The target was large ribosomal subunit protein uL6.

Target sequence: MSRVAKKPVSLPKGVELNVQPELISVKGPKGTLTLQKPVGVEIAIDGDVATLSANDPSQIAITGTVRAILANMIKGVSEGFERKLELVGVGYRAAMQGKDLSLALGFSHPLVFVAPEGITLSTPTQTEILVQGADKQRVGEVAAKIRGFRPPEPYKGKGVKYAGEVIIRKEAKKA

Starting minibinder: GEEERFYEEAARLYELLRESGSARAKELLAALRAVLRAYQDEGKDVRVSLREVRRILRAFRAQ

A model of the two together, with the target as the first chain:
């Protein structure tokens, strides 16, 4: 029987890793995340380090995938993930109504977006939206959904964009 | 379209319920927030979601 150990994953203070036969649970200050544990992936915890190993060569790839996901889960419940959005356009603004996001994006009415479970929304300024959460994929999905209400248009770049996103603009044709 | 009408009616109802502030309005606001989450996150059909918004509005006005 051959076992292959992957590079260890550090466990920051405040992060608790619980490994069950079919479930990995990671708890920290910013929440709890779980992952189904594939058969043949072994996880050993020694102090502040977790080491994953494949019980058989056929499971080396999946063990590496689990290690990568676990590292993100640990970062998510300890530091958190975030994505920042920017509103471009005169009169476009964002404000919080309690936990929910109110958006003025040039529609005939404001738009209310309710924060999904595990996601915190905030508006550092009237033209900025911050999406935060422990689950990296969820943060990205929510940020993409908010951007999708009015993506940057190709001429003036008006809309909702990711912070630092480069918008490729078309030049307006002259008559 | 149907999506634009859903958000329009949901936003109007959201504000109406927040301004009321009664115990019943708070219950209905929780229900409206659930309708919005179901549409936004779970891909619920927009026609079903719009019908739910209108049902909540009727329940509020029946007081």
């Amino acid at each position: 029987m051959s076992r292959v150990a992957k590079k260890p994953v550090s466990l920051p203070k405040g992060v608790e890793l619980n490994v069950q036969p079919e479930l990995i649970s990671v708890k920290g200050p910013k929440g709890t995340l779980t992952l189904q544990k594939p058969v043949g992936v072994e996880i050993a915890i020694d102090g502040d380090v977790a080491t994953l190993s494949a019980n058989d060569p056929s499971q080396i790839a999946i063990t590496g995938t689990v290690r990568a996901i676990l590292a993100n889960m640990i970062k998510g419940v300890s530091e958190g993930f975030e994505r920042k959005l920017e509103l471009v356009g005169v009169g476009y603004r964002a404000a919080m109504q309690g936990k929910d996001l109110s958006l003025a994006l040039g529609f005939s009415h404001p738009l209310v977006f309710v924060a999904p479970e595990g996601i915190t929304l905030s508006t550092p300024t009237q033209t900025e939206i911050l999406v935060q959460g422990a689950d990296k994929q969820r943060v990205g999905e929510v940020a993409a959904k908010i951007r999708g209400f009015r993506p940057p248009e190709p001429y003036k770049g008006k809309g909702v964009k990711y912070a630092g996103e480069v918008i490729i603009r078309k030049e307006a044709k002259k008559a | 379209g149907e999506e634009e009408r859903f958000y329009e009616e949901a936003a109007r109802l959201y504000e109406l319920l927040r301004e009321s502030g009664s115990a019943r309005a708070k219950e209905l606001l929780a229900a409206l927030r659930a309708v919005l989450r179901a549409y936004q996150d779970e891909g619920k059909d927009v026609r079903v979601s719009l019908r739910e918004v209108r049902r909540i509005l009727r329940a509020f006005r029946a007081q």

All structures and outcomes were computed rather than measured, with each effect drawn from a comparison of predicted interfaces.

The Q40D variant was compared with the starting design, and its predicted binding was far worse. Q40, on the binder's second helix, had rested against target F113 and hydrogen-bonded to the backbone of target V114, while its own backbone bonded to target K145. With aspartate, the binder could not be placed reliably. A shorter, charged side chain was probably hard to bury beside an aromatic ring.

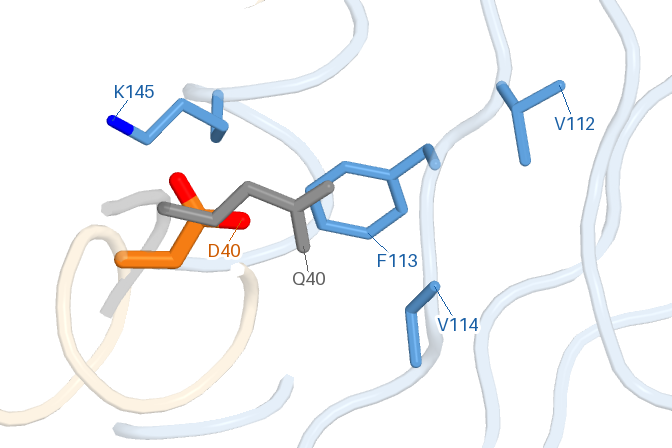
Q40D, with the old side chain in gray, the new one in orange, and target V112, F113, V114 and K145 in blue. These views use one predicted model apiece and draw its polar contacts as dashes; the text counts only contacts that most of the models share.

Were the starting design to take on A11G, the prediction ran, binding would improve greatly. Alanine and glycine at this first-helix position both only grazed target P110 and V112. Elsewhere, binder R18 gained a hydrogen bond to target Q97, but the contacts did not explain so large an effect. This variant became the current lead.

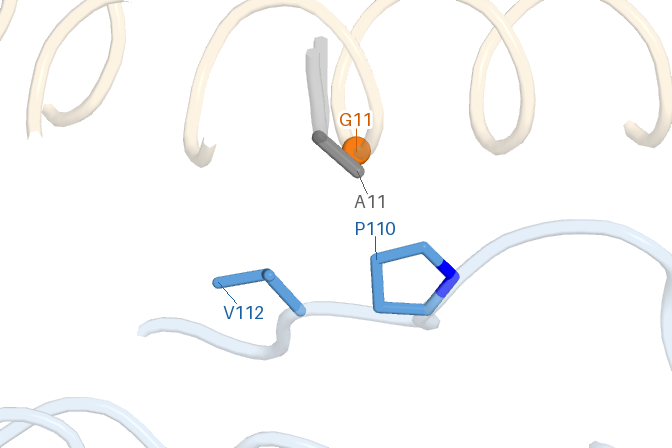
A11G beside target P110 and V112.

According to the prediction, R33K made the current lead far worse at holding the target. On the second helix, lysine kept arginine's salt bridge to target D100 and its contact with target V114, but no longer packed against D100. Binder R37 lost its hydrogen bond to the target A115 backbone and binder D41 its salt bridge to target R138, although binder E4 now met target F107. Positive charge alone seemed insufficient here.

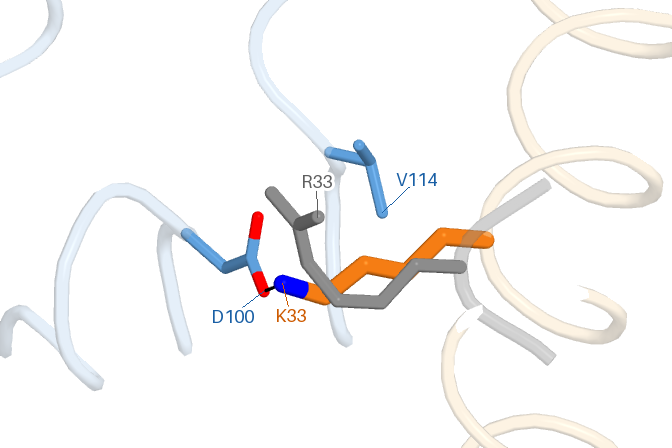
R33K with target D100 and V114.

The R33Y variant was set against the current lead, and its modelled binding was judged far worse. No dependable arrangement of the complex emerged. Tyrosine offered a flat surface, as arginine's guanidinium group had, but no charge to pair with target D100, which may have contributed to the loss.

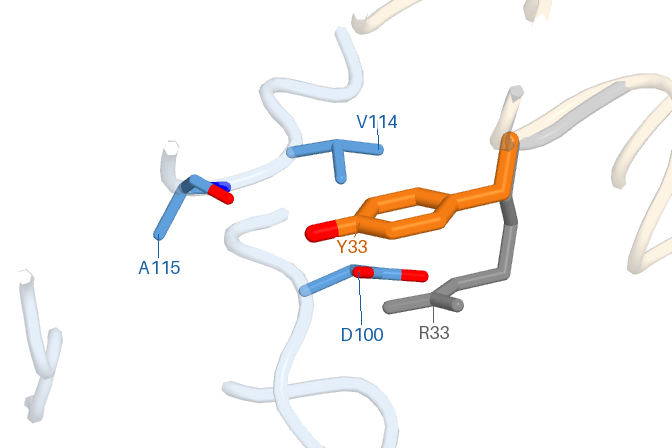
R33Y laid onto the earlier design's pose, near target D100, V114 and A115.

With Y14L, the expected result was a large loss of binding. Y14, on the binder's first helix, had lain against target Q97, D100 and V112 and hydrogen-bonded to D100. The leucine variant's position on the target was uncertain. These strand residues, part polar and part hydrophobic, presumably suited a ring tipped with a hydroxyl, and leucine supplied neither feature.

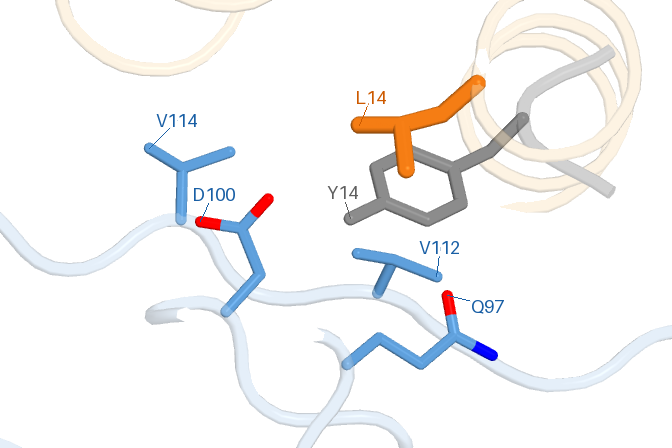
Y14L among target Q97, D100, V112 and V114.

The prediction for R37D was a much weaker hold on the target. From the second helix, R37 had touched target V114, hydrogen-bonded to the A115 backbone and formed a salt bridge with E117 in the same target loop. The variant had no trustworthy docked position. Aspartate could not donate that hydrogen bond and may have been repelled by E117.

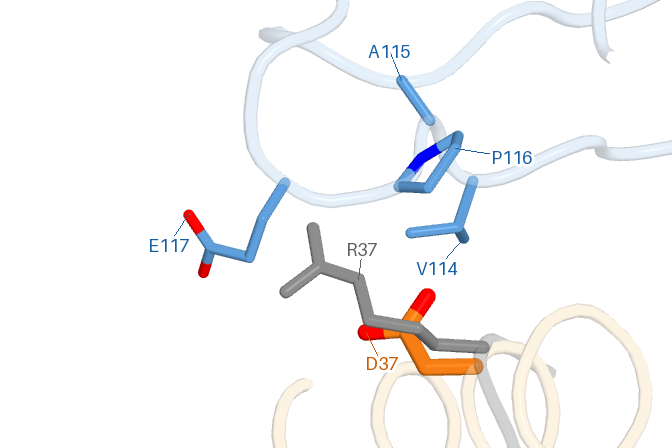
R37D laid onto the earlier design's pose, along target V114, A115, P116 and E117.

The D41S variant was weighed against the current lead, and its computed binding was better. On the second helix, D41 had contacted target P116 and formed a salt bridge with target R138. Serine kept only the proline contact. One possible reading was that the salt bridge had not repaid the cost of holding a charge at the interface. D41S joined A11G in the current lead.

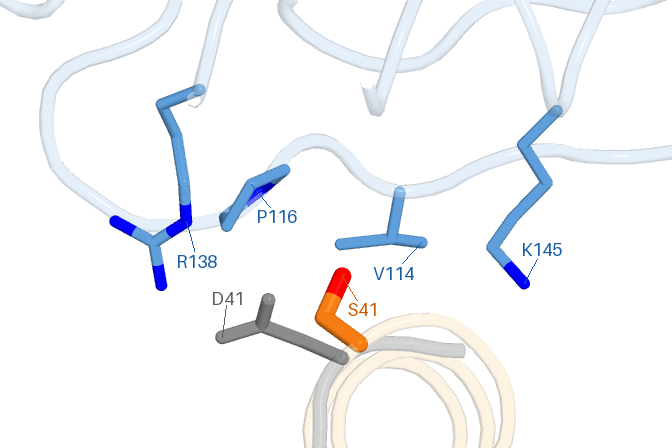
D41S with target V114, P116, R138 and K145.

Were this new lead to take on Y14R, a loss of binding would be expected. Arginine still hydrogen-bonded to target Q97 and touched target V112, but gave up tyrosine's packing against Q97 and both its interactions with target D100. Binder E8, E15 and R18 lost their packing against target H109, P110 and Q97 respectively, while binder R12 picked up H109. Tyrosine's fit apparently mattered more than a charge complementary to D100.

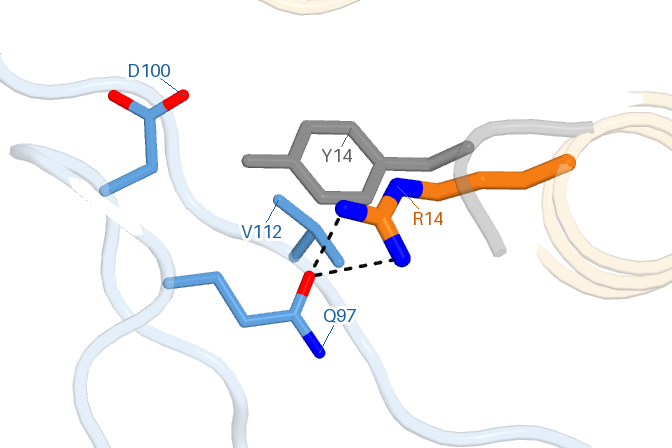
Y14R facing target Q97, D100 and V112.

As modelled, E15T left the binder no better or worse at holding the target. The first-helix glutamate had leaned on target P110, which the shorter threonine only brushed. That contact appeared to contribute little, and E15 was retained.

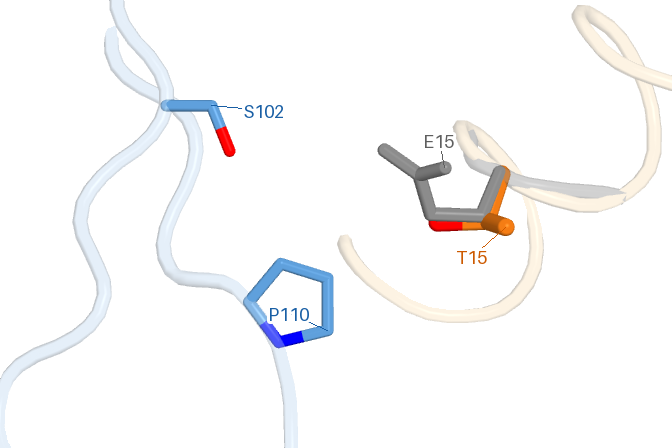
E15T near target S102 and P110.

The R12S variant was compared with the current lead, and its predicted binding came out far worse. R12, on the first helix, had only skimmed target S108 and H109. Serine made no consistent contact, and the binder shifted on the target. Such faint contacts did not account for the drop, though arginine may have helped to stabilize or orient the helix.

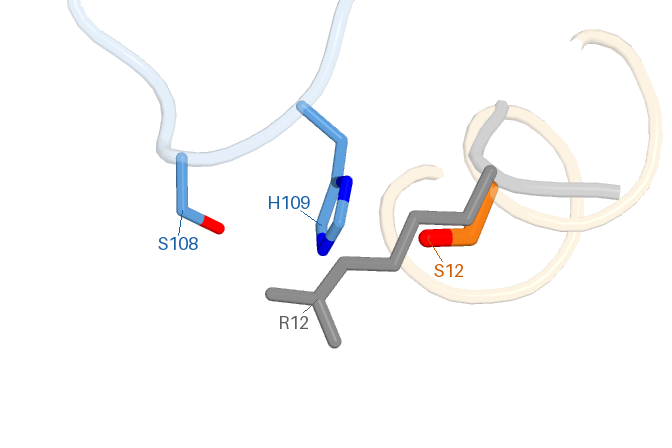
R12S beside target S108 and H109.

Giving the binder Q40L produced essentially no change in predicted binding. Leucine gave up the hydrogen bonds to target K145 and to the backbone of target V112 and V114, but packed against target F113 and K145. Binder E3 gained a salt bridge to K145 and binder R12 a contact with target H109, while binder S41 left target P116. Unlike aspartate, a neutral side chain seemed able to trade hydrogen bonds for other contacts. The current lead kept Q40.

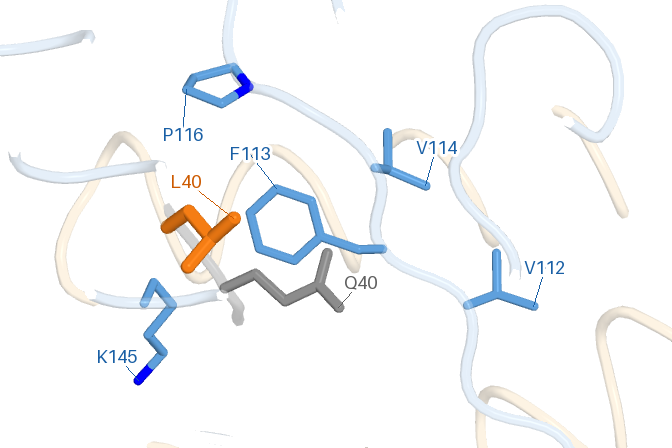
Q40L among target V112, F113, V114, P116 and K145.

According to the prediction, E4D made no real difference to the binder's hold. E4, early in the first helix, had been only just within reach of target H109, and aspartate had no regular partner. The replacement kept the charge and removed only a marginal contact, which probably explained the tie. It was not carried forward.

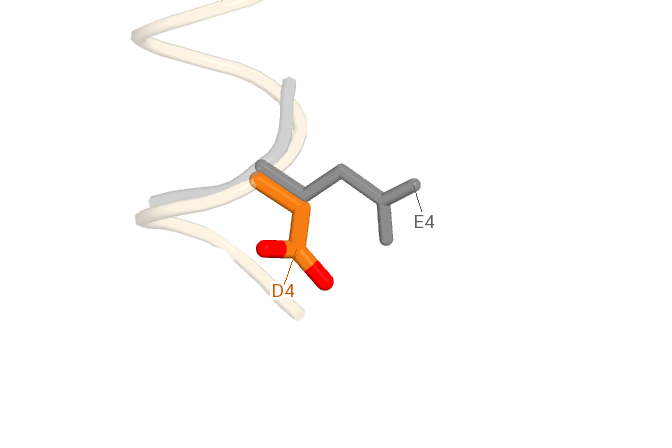
E4D, with no target residue close enough to be drawn.

The R33N variant was assessed against the current lead, and its computed binding was far worse. The binder moved, so that asparagine lay against target E22, P38 and V39 and hydrogen-bonded to the backbone of target K37 and V39. Binder Y14 lost target D100, and binder E8 lost target H109. Taken with the lysine and tyrosine variants, this suggested that the patch at target D100 and V114 needed arginine's reach, charge and flat end together.

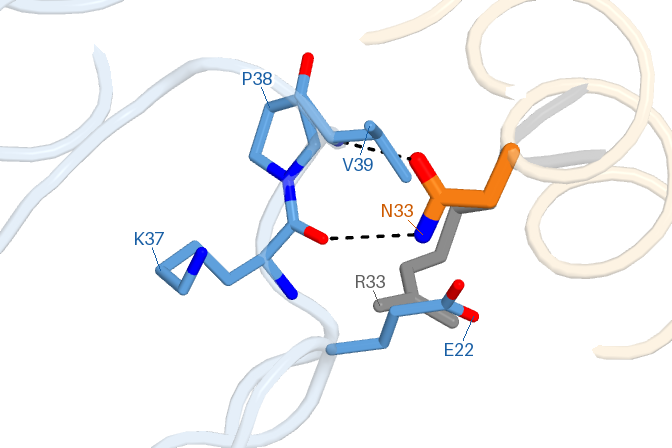
R33N with the old binder laid onto the new pose, near target E22, K37, P38 and V39.

Were the binder to adopt G11W, its predicted binding would stay about the same. Where glycine had scarcely met the target, tryptophan covered target S102, P110 and V112. However, binder E15 lost target P110, and the backbone of binder Q40 lost its hydrogen bond to target K145. Gains and losses may have cancelled, and the room for so large a ring argued against simple crowding as the reason glycine had beaten alanine. G11 stayed.

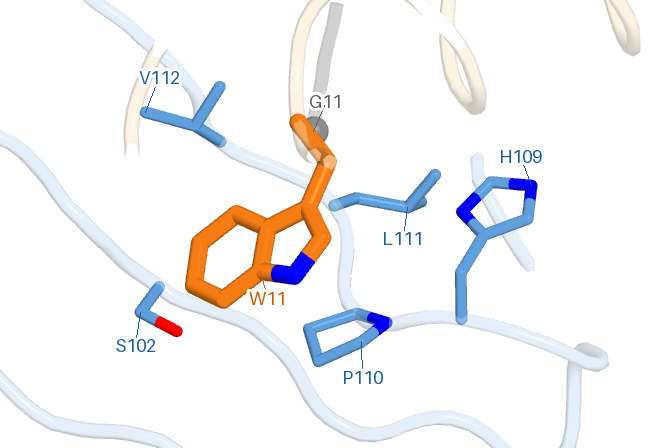
G11W with target S102, H109, P110, L111 and V112.

In the prediction, R37T made the binder worse at holding the target. Threonine only grazed target V114, against which arginine had packed, and the hydrogen bond to the target A115 backbone disappeared. As with aspartate, the side chain was probably too short to engage this loop.

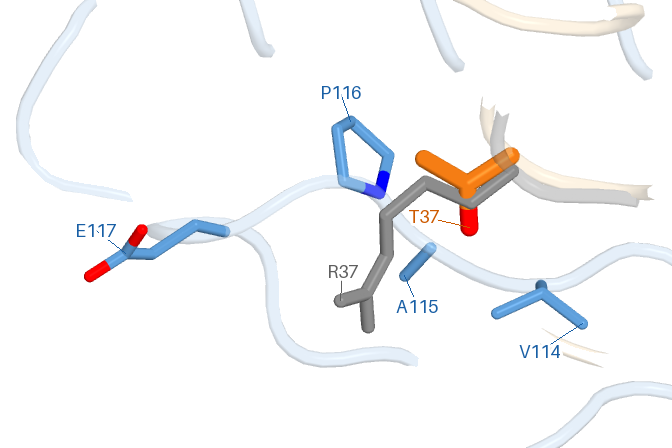
R37T along target V114, A115, P116 and E117.

The R12A variant was set against the current lead, and its modelled binding was judged worse. Alanine did not keep arginine's light touch on target S108 and H109, and binder E15 came away from target P110. The loss was milder than with serine, perhaps because alanine favors a helix, but helix preference alone could not explain why arginine outdid both.

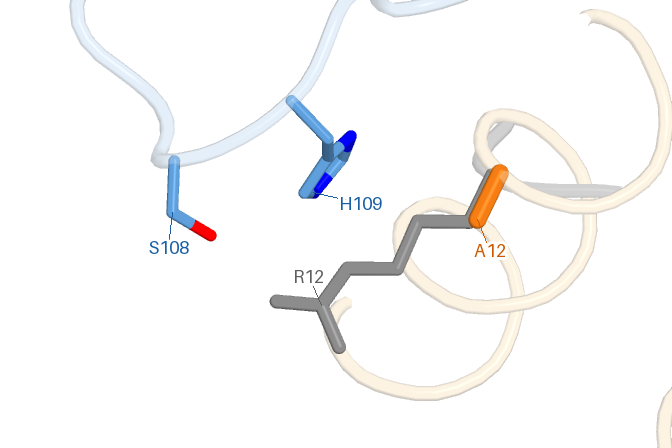
R12A near target S108 and H109.

With R18N, the expected result was no appreciable change in binding. On the first helix, R18 had both packed against target Q97 and hydrogen-bonded to it. Asparagine preserved just the hydrogen bond, which seemed to be enough. The current lead was unchanged.

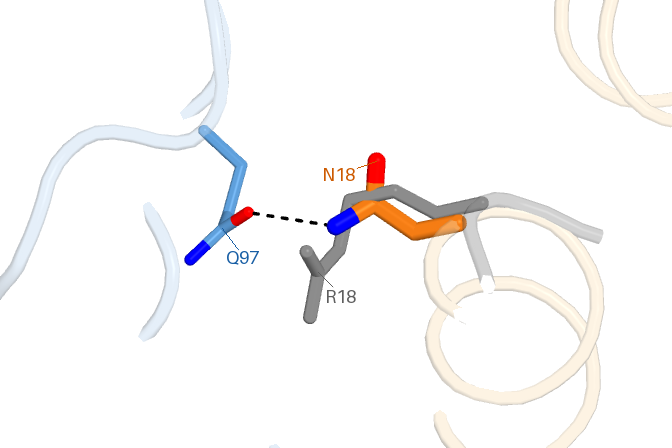
R18N facing target Q97.

As computed, L36I neither strengthened nor weakened the binder's hold. Leucine and isoleucine at this second-helix position both sat against target V114. This hydrophobic contact appeared indifferent to where the side chain branched, and L36 was kept.

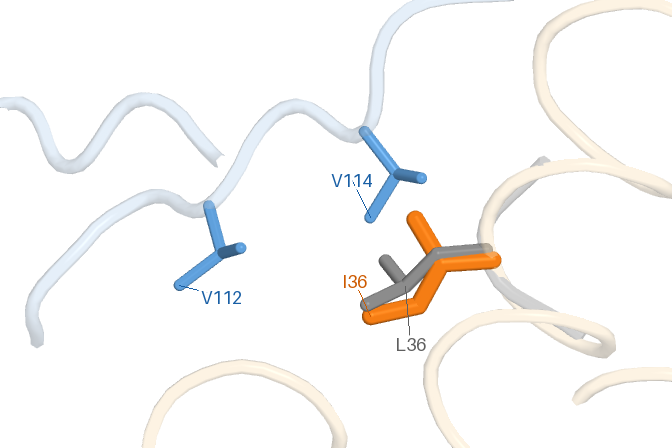
L36I beside target V112 and V114.

The G11R variant was weighed against the current lead, and its predicted binding was worse. Arginine reached across target H109, P110 and V112, touching more than glycine had, but binder E15 lost target P110 and binder R18 lost its hydrogen bond to target Q97. Since tryptophan had been tolerated, charge on a largely hydrophobic patch was a likelier cause than bulk. The R18 bond had also been absent with alanine at position 11, so its loss may have played a part.

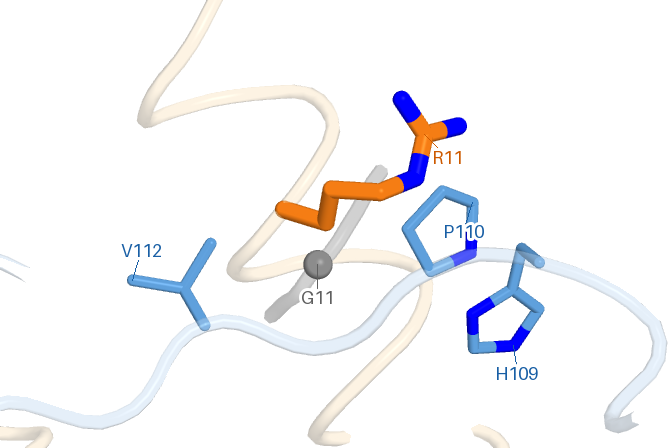
G11R with target H109, P110 and V112.

The best design overall was A11G+D41S, which had a confidently modelled interface and was predicted to bind far better than the starting design.

Final sequence: GEEERFYEEAGRLYELLRESGSARAKELLAALRAVLRAYQSEGKDVRVSLREVRRILRAFRAQ

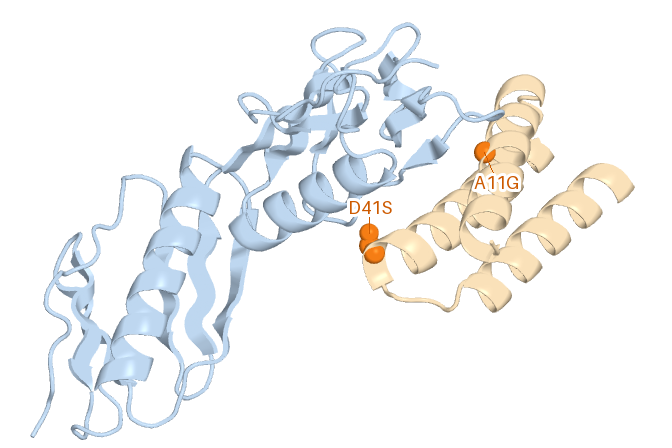
The whole final complex, with the target in pale blue, the binder in pale orange and the A11G+D41S positions as orange spheres.

Taken together, the predictions favored a binder that laid two helices over the target's Q97 and D100 and its stretch from H109 to P116. Binder positions 14, 33, 37 and 40 appeared to carry the interface. They favored tyrosine at 14 to span target Q97, D100 and V112, arginine at 33 to pair with and pack against target D100, and arginine at 37 to reach the target A115 backbone. Position 40 did best with neutral glutamine or leucine against target F113. Binder R12 was also worth keeping, although its contacts did not show why.

Around that core, the predictions preferred serine to aspartate at binder position 41, beside target P116, and glycine or tryptophan to alanine or arginine at 11. Either leucine or isoleucine served at 36, and positions 4, 15 and 18 each tolerated the shorter polar residue tried. Binder Y7, against target L111 and F149, and binder E8, against target H109, were never varied, so their needs remained unknown. The predictions argued against aspartate at 37 or 40, against treating lysine as a stand-in for R33, and against assuming that an extra contact or salt bridge would by itself improve binding.